Designing a nanobody against a stress-response A/B barrel protein

An exposed leucine, set on a helix between two arginines, was the most distinctive residue of this site on the target, a stress-response A/B barrel domain-containing protein from Micrococcales. All structures and binding outcomes here were computed, and none came from an assay.

Target sequence: MIAHVAVFTFGPEMTEERTEALAVELRAMALRIPSIKRYTAGPNLRMRPGGADFGVVAVLEDQAGIDAYLDSPDHVDLVTTSIAPFLVQRQAVQVELPDDWAPLWEG

Starting nanobody: EVQLQESGGGLVQAGGSLRLSCAASGRTSSIELMGWFRQAPGKEREFVAEIYWDDGRIYYADSVKGRFTISRDNAKNTVYLQMNSLKPEDTAVYYCAAILSRRDTGTYWGQGTQVTVSS

Co-folded model of the target and the binder:
């Protein structure tokens, strides 16, 4: 399993209303892309100061799943219309997840 | 929590029409969009149509554009799928789905309704 983690920093035109709409649009997009196994997206909760404005966590099985997600016309269109116009900085990483990713402690 | 109940499925001949309904109950004030997906035997679930609850934006899969129409009745918390010019390849179980506001990150699914299109 692969985790694709992306974070975004936005300019001032990215309102709170647009940010919340983006989270919903990303979740709807994920349902249209069968390769995505788990997905969440939303604004930074700001539990600590600093950091990016918005985050995405997607879980996919392999390289083919990553390509099907990132190269999907749905993903490209949403990035073009709802992210890129407001974007200051984007960082992304793919990390390996164990298939049986268990809690570090029982219970 | 939101509960979804589909209705309106059945058997119809090719070229015919059916109208599906999906009524939402529970915490419906949080609904941001509702939509329809379908799954034929031995195939993956595929997107059919969706509608955003407040602004009415609509998306269709290419395979149903011009034949299917999604609509909503916000007062009844219900979404409809009008299916015209049905083809045998439209045969599937049709599922209603709802996405709620960011604070409720769950995707909610109905139990499905069978649509069978005979040639």
């Amino acid at each position: 399993m692969i985790a694709h983690v992306a974070v975004f920093t936005f300019g001032p035109e990215m309102t709170e209303e647009r940010t919340e709409a983006l989270a919903v649009e990303l979740r709807a997009m994920a349902l249209r892309i069968p390769s995505i196994k788990r997905y969440t997206a939303g604004p930074n909760l700001r539990m600590r100061p600093g950091g990016a404005d918005f985050g995405v966590v997607a879980v996919l099985e392999d390289q083919a799943g990553i390509d099907a997600y990132l190269d999907s016309p749905d993903h490209v269109d949403l990035v073009t219309t709802s992210i890129a116009p407001f974007l200051v900085q984007r960082q992304a990483v793919q990390v390996e997840l164990p298939d049986d990713w268990a809690p570090l402690w029982e219970g | 929590e939101v509960q979804l109940q589909e209705s309106g499925g059945g058997l119809v001949q090719a070229g015919g029409s059916l109208r599906l309904s999906c009524a939402a109950s529970g915490r419906t004030s949080s609904i941001e969009l509702m939509g329809w997906f379908r799954q034929a035997p031995g195939k993956e679930r595929e997107f059919v149509a969706e509608i955003y609850w407040d602004d009415g934006r609509i998306y269709y899969a290419d395979s149903v554009k011009g034949r299917f129409t999604i609509s909503r009745d916000n007062a009844k918390n219900t979404v409809y799928l009008q299916m015209n010019s049905l083809k045998p390849e439209d045969t599937a179980v049709y599922y209603c789905a709802a996405i709620l506001s960011r604070r409720d990150t769950g995707t909610y699914w109905g139990q499905g309704t069978q649509v069978t299109v005979s040639s």

Numbering ran sequentially along each chain, not by an antibody scheme. In the starting model, target Leu31 lay against binder Phe37, Ile99, Thr107 and Trp109. Target Arg27 hydrogen-bonded to the CDR3 backbone, while target Arg32 and Glu25 formed salt bridges with binder Glu50 and Arg57, respectively. Each variant was made from the best design so far, called the template.

1. L33V+I99R changed CDR1 Leu33, which rested on target Ala28, and CDR3 Ile99, which lay against target Arg27, Ala28 and Leu31. Introducing the pair was predicted to lower binding sharply. No reliable complex emerged. A positive charge beside target Arg27 may have been costly, but the two mutations could not be judged separately.

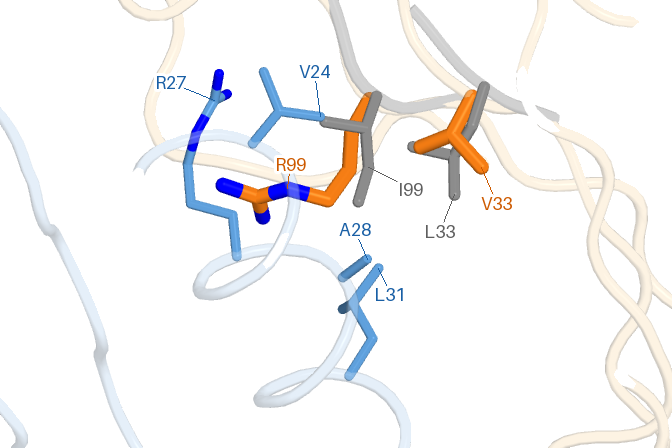
L33V+I99R laid onto the template's pose near target Val24, Arg27, Ala28 and Leu31, with old side chains gray, new ones orange and target residues blue. In every panel, a dashed line is a polar contact in that particular model; a bond that most other predictions lack is treated as absent in the text.

2. L33K put lysine in place of the leucine touching target Ala28. Against the template, modelled binding was far weaker. The binder had no convincing placement, perhaps because a small nonpolar alanine could not compensate a charged group for lost water.

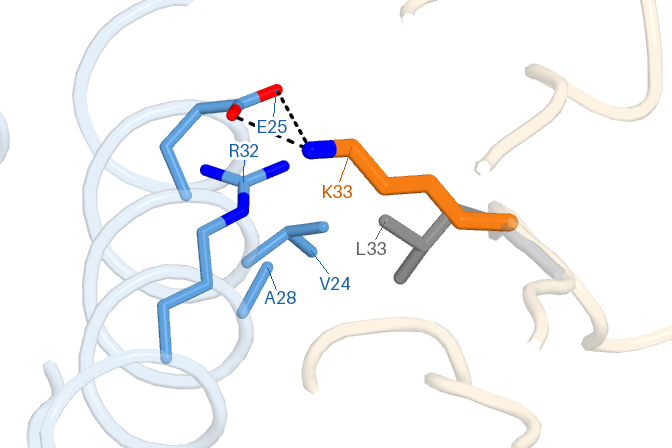
L33K near target Val24, Glu25, Ala28 and Arg32.

3. L100Q altered a CDR3 residue whose backbone hydrogen-bonded to target Arg27. Relative to the template, it made an equivalent predicted binder and was not kept. Gln100 preserved the bond, as was reasonable for a main-chain contact.

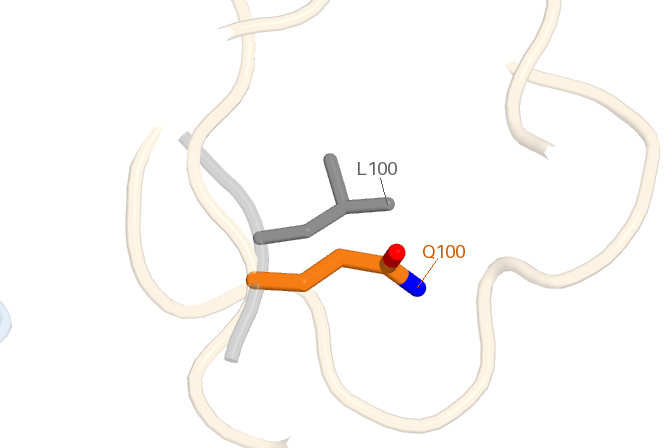
L100Q, with no target residue close enough to draw.

4. I99D placed a short acidic side chain where isoleucine met target Arg27, Ala28 and Leu31. Its computed effect on binding was strongly unfavorable. No dependable pose remained, suggesting that any attraction to the arginine could not repay the loss of hydrophobic packing.

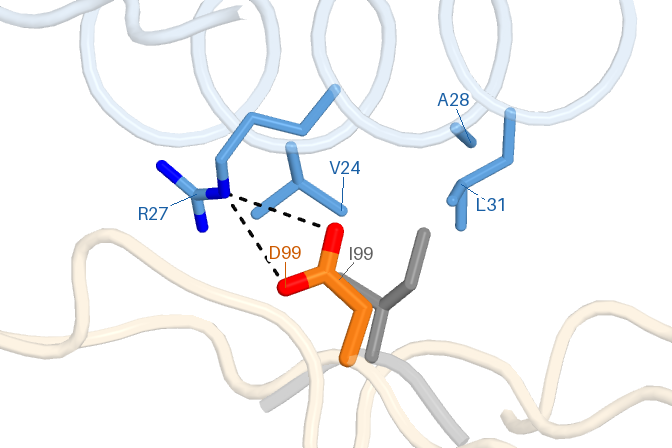
I99D near target Val24, Arg27, Ala28 and Leu31.

5. L100F gave an aromatic ring to the residue whose main chain bonded to target Arg27. It appeared inconsequential for predicted binding, and the template stood. The bond persisted, and the side chain probably contributed little.

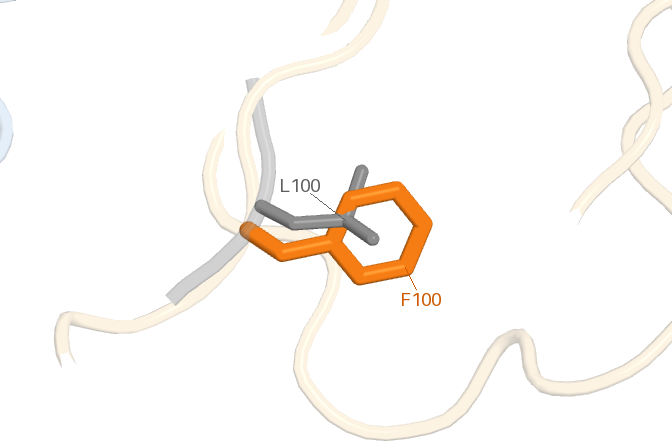
L100F, with no target residue within drawing range.

6. I99E substituted glutamate for the isoleucine contacting target Arg27, Ala28 and Leu31. Predicted affinity was diminished versus the template. The pose was uncertain, although the penalty was smaller than with aspartate. The extra methylene may have let the charge sit farther from the nonpolar surface.

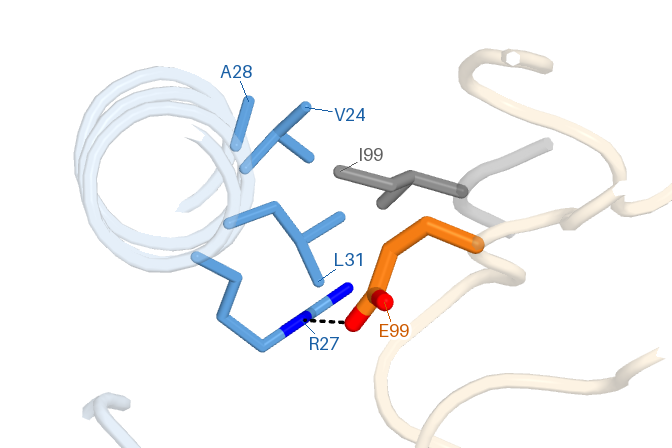
I99E beside target Val24, Arg27, Ala28 and Leu31.

7. Y52N+I99W shortened CDR2 Tyr52, which leaned on target Glu25, and enlarged Ile99 over target Arg27, Ala28 and Leu31. Introducing both was predicted to lower binding greatly. No trustworthy complex formed. Tryptophan may have crowded the helix, the tyrosine ring may have been missed, or both.

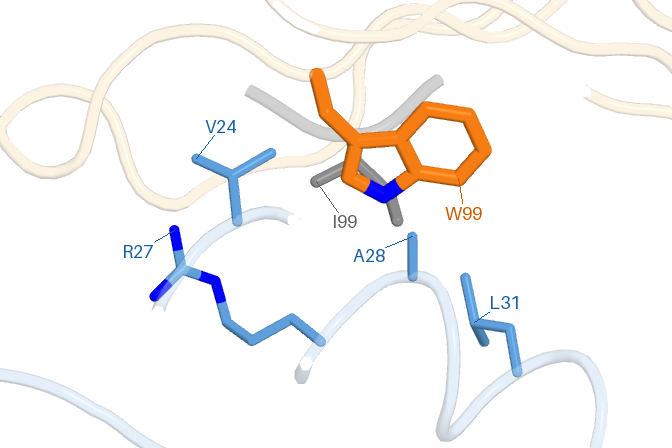
I99W near target Val24, Arg27, Ala28 and Leu31.

8. E32D+S101G trimmed CDR1 Glu32, which touched target Val24, and CDR3 Ser101, which grazed target Arg27. Modelled binding was equivalent to the template's, and neither mutation was adopted from this variant. Asp32 still met target Val24, and Gly101 brushed target Val24 and Arg27, so the shorter residues apparently sufficed.

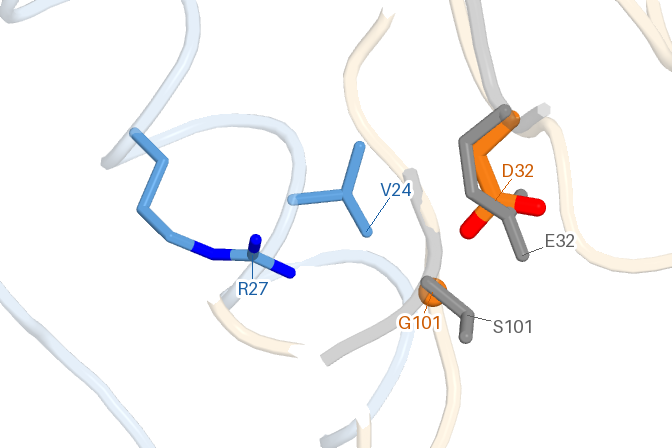
E32D+S101G near target Val24 and Arg27.

9. S101G+R102S changed Ser101, in faint contact with target Arg27, and its CDR3 neighbor Arg102, which rested on target Pro43. The pair made a better predicted binder, which became the template. Gly101 skimmed target Glu20, Val24 and Arg27, the Ser102 backbone hydrogen-bonded to target Glu20, and binder Tyr59 gained contact with target Arg32. Smaller residues and less positive charge may have let the loop settle near target Arg27, though neither mutation could be credited alone.

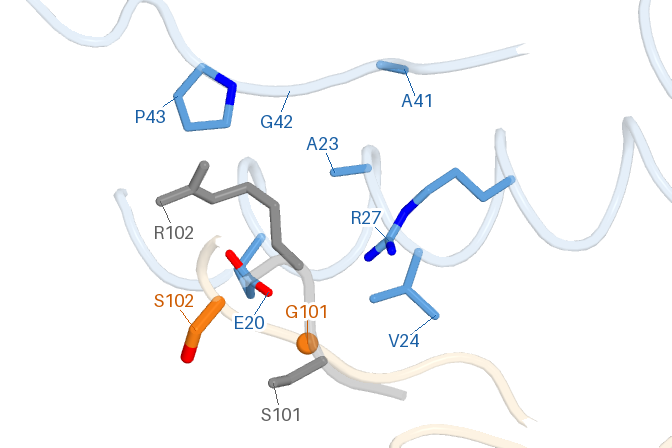
S101G+R102S among target residues including Glu20, Val24, Arg27 and Pro43.

10. S102D made acidic the residue whose backbone bonded to target Glu20. Its computed effect on binding was null, so serine stayed. Asp102 had no lasting target contact, while binder Tyr52 gained a hydrogen bond to target Glu25. Either these changes offset each other or the backbone bond mattered little.

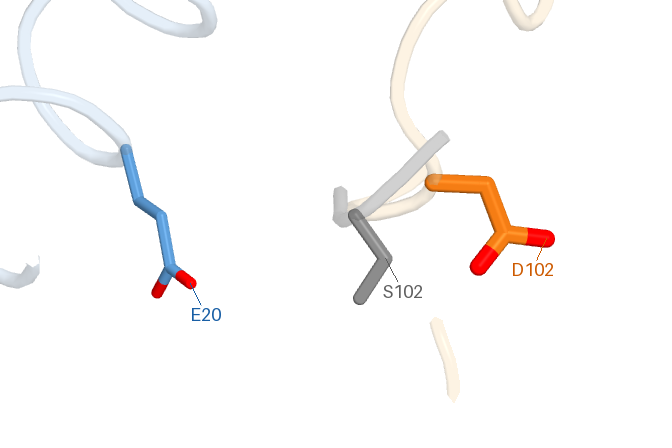
S102D near target Glu20.

11. T107S removed a methyl group from the CDR3 threonine lying against target Leu31. It appeared inconsequential for modelled binding and was not retained. Ser107 still touched the leucine, which gained packing from binder Trp109 and a hydrogen bond from binder Arg45 to its backbone. Binder Tyr59 left target Arg32. The methyl thus seemed dispensable.

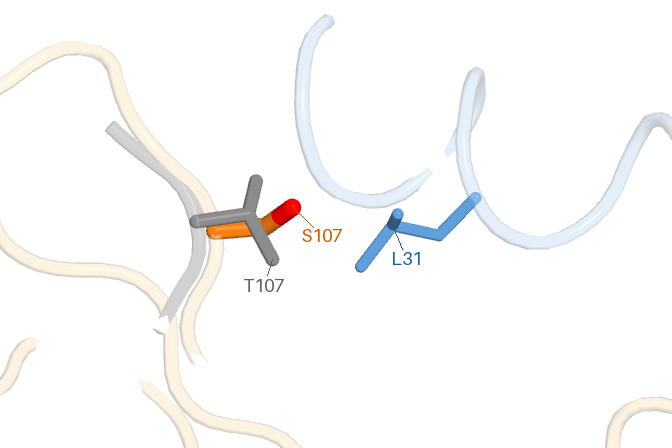
T107S beside target Leu31.

12. E50L+Y52S replaced two CDR2 residues: Glu50, which lay along target Arg32 and formed a salt bridge with it, and Tyr52, which touched target Glu25. Predicted affinity was greatly diminished versus the template. No credible pose was found. Leucine could not pair with a charge and serine offered little packing surface, so either loss might have been responsible.

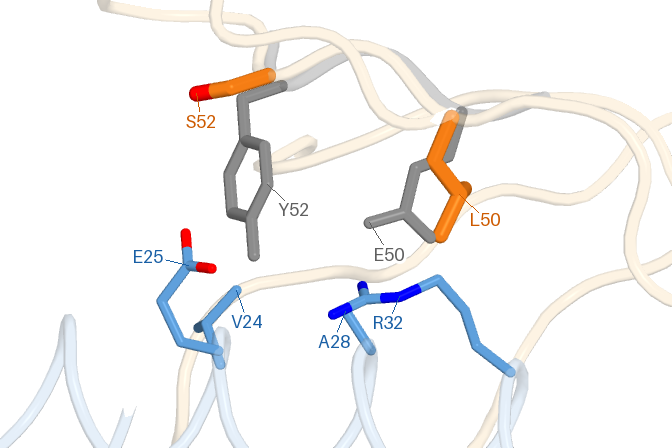
E50L+Y52S near target Val24, Glu25, Ala28 and Arg32.

13. L100Y put tyrosine at the position whose backbone bonded to target Arg27. Introducing it was predicted to leave binding intact, and the template was unchanged. The bond survived, although binder Thr107 lost contact with target Leu31. As with glutamine and phenylalanine, the main chain seemed to do the work.

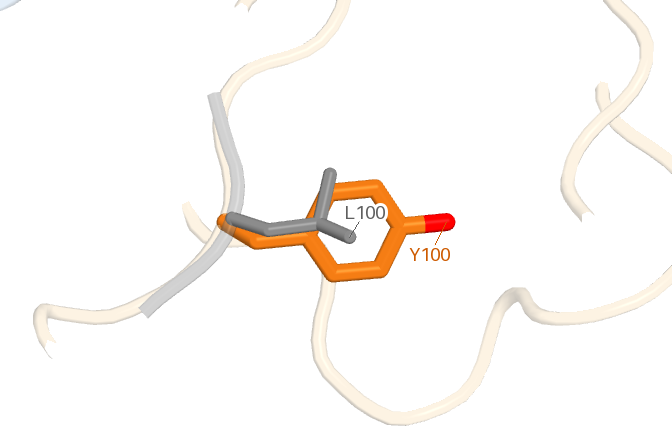
L100Y, with no target residue near enough to show.

14. T107I exchanged the threonine against target Leu31 for a larger, nonpolar residue. Against the template, computed binding was weaker. Ile107 still touched the leucine, so the contacts did not explain the drop. Since serine had been tolerated, the position may have favored small size or a hydroxyl group.

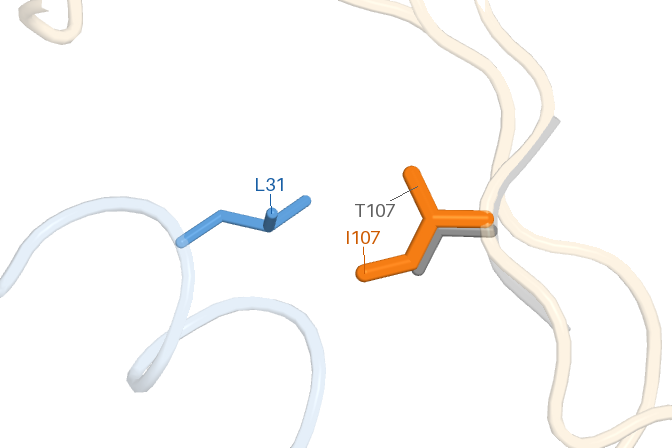
T107I beside target Leu31.

15. G101D added an acid where glycine skimmed target Glu20, Val24 and Arg27. It made an equivalent predicted binder and was set aside. Asp101 only grazed target Arg27. Binder Thr105 settled against that arginine as binder Asp104 lost its backbone bond to it, and binder Tyr59 parted from target Arg32. These shifts may have roughly cancelled.

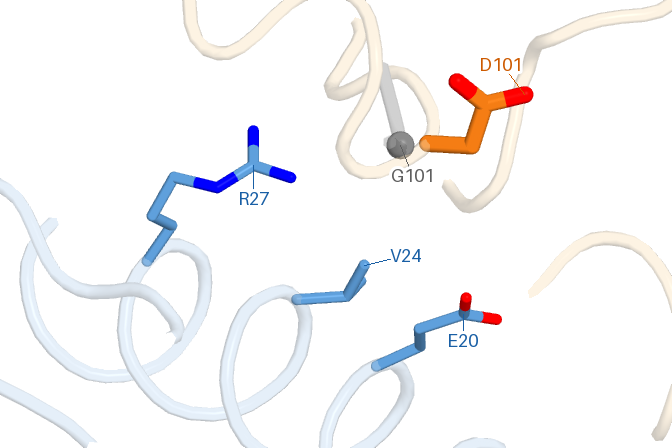
G101D near target Glu20, Val24 and Arg27.

16. G106R put a long basic side chain on a CDR3 position that scarcely reached target Arg27. Its computed effect on binding was favorable, and the variant became the template. Arg106 also only brushed that residue, leaving the gain unexplained by contacts. Replacing a flexible glycine may have steadied the loop.

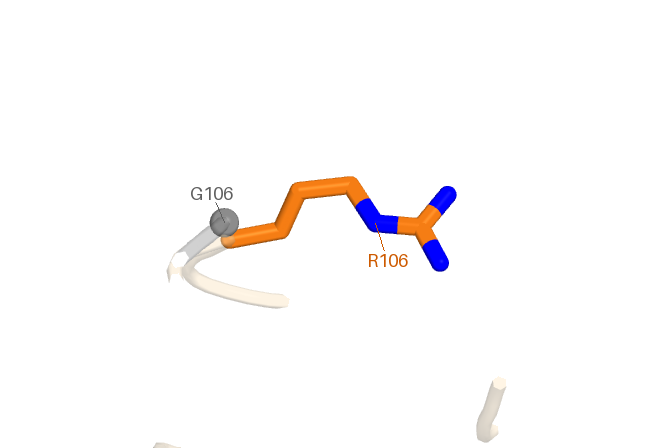
G106R, with no target residue close enough to draw.

17. I99L moved the branch point of the side chain lying on target Arg27, Ala28 and Leu31. It appeared beneficial to predicted binding and was carried forward. Leu99 kept the same partners, binder Ser102 gained a further hydrogen bond to target Glu20, and binder Leu33 left target Ala28. Leucine probably fitted the helix better while preserving the size and nonpolar character of isoleucine.

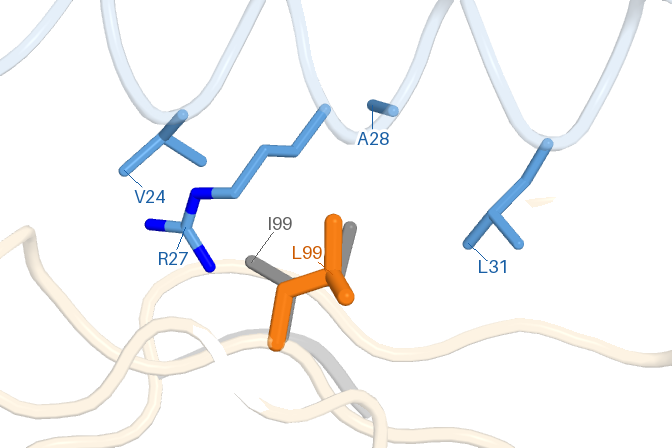
I99L near target Val24, Arg27, Ala28 and Leu31.

18. Y59F removed the hydroxyl from the CDR2 tyrosine resting on target Arg32. Predicted affinity was retained, and the template kept its tyrosine. Phe59 made the same contact, suggesting that the ring was sufficient.

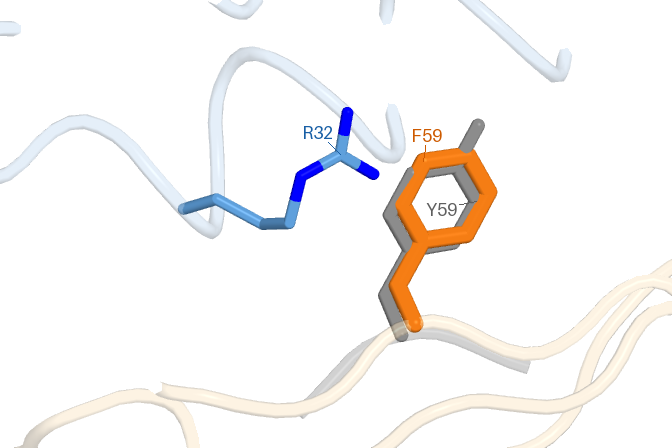
Y59F beside target Arg32.

The best design was variant 17, carrying I99L+S101G+R102S+G106R. Its predicted binding was far better than that of the starting nanobody, although confidence in its modelled interface was only moderate.

Final sequence: EVQLQESGGGLVQAGGSLRLSCAASGRTSSIELMGWFRQAPGKEREFVAEIYWDDGRIYYADSVKGRFTISRDNAKNTVYLQMNSLKPEDTAVYYCAALLGSRDTRTYWGQGTQVTVSS

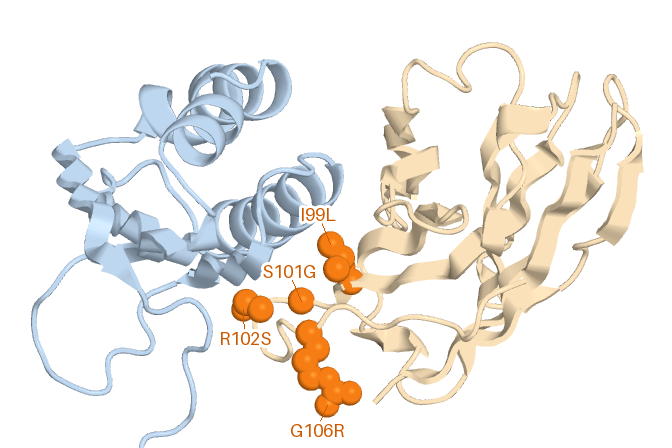
The final complex, with the target pale blue, the binder pale orange and the side chains that differ from the start as orange spheres.

Overall, the predictions favored a medium-sized aliphatic residue at binder position 99, best of all leucine, against target Arg27, Ala28 and Leu31. Binder Phe37 and a small hydroxyl-bearing residue at 107 completed the packing around that target leucine. The favored design also kept complementary charges with aromatic support: binder Glu50, Phe47 and Tyr59 at target Arg32, and binder Arg57 and Tyr52 at target Glu25.

In CDR3, position 100 bonded through its backbone and accepted varied side chains, while the models preferred Gly101 with Ser102 over the original pair, and arginine over glycine at 106. They argued against an acid at binder position 99, lysine at 33 and isoleucine at 107. Arginine or tryptophan at 99, valine at 33 and loss of Glu50 or Tyr52 were also suspect, though these were seen only in paired mutations.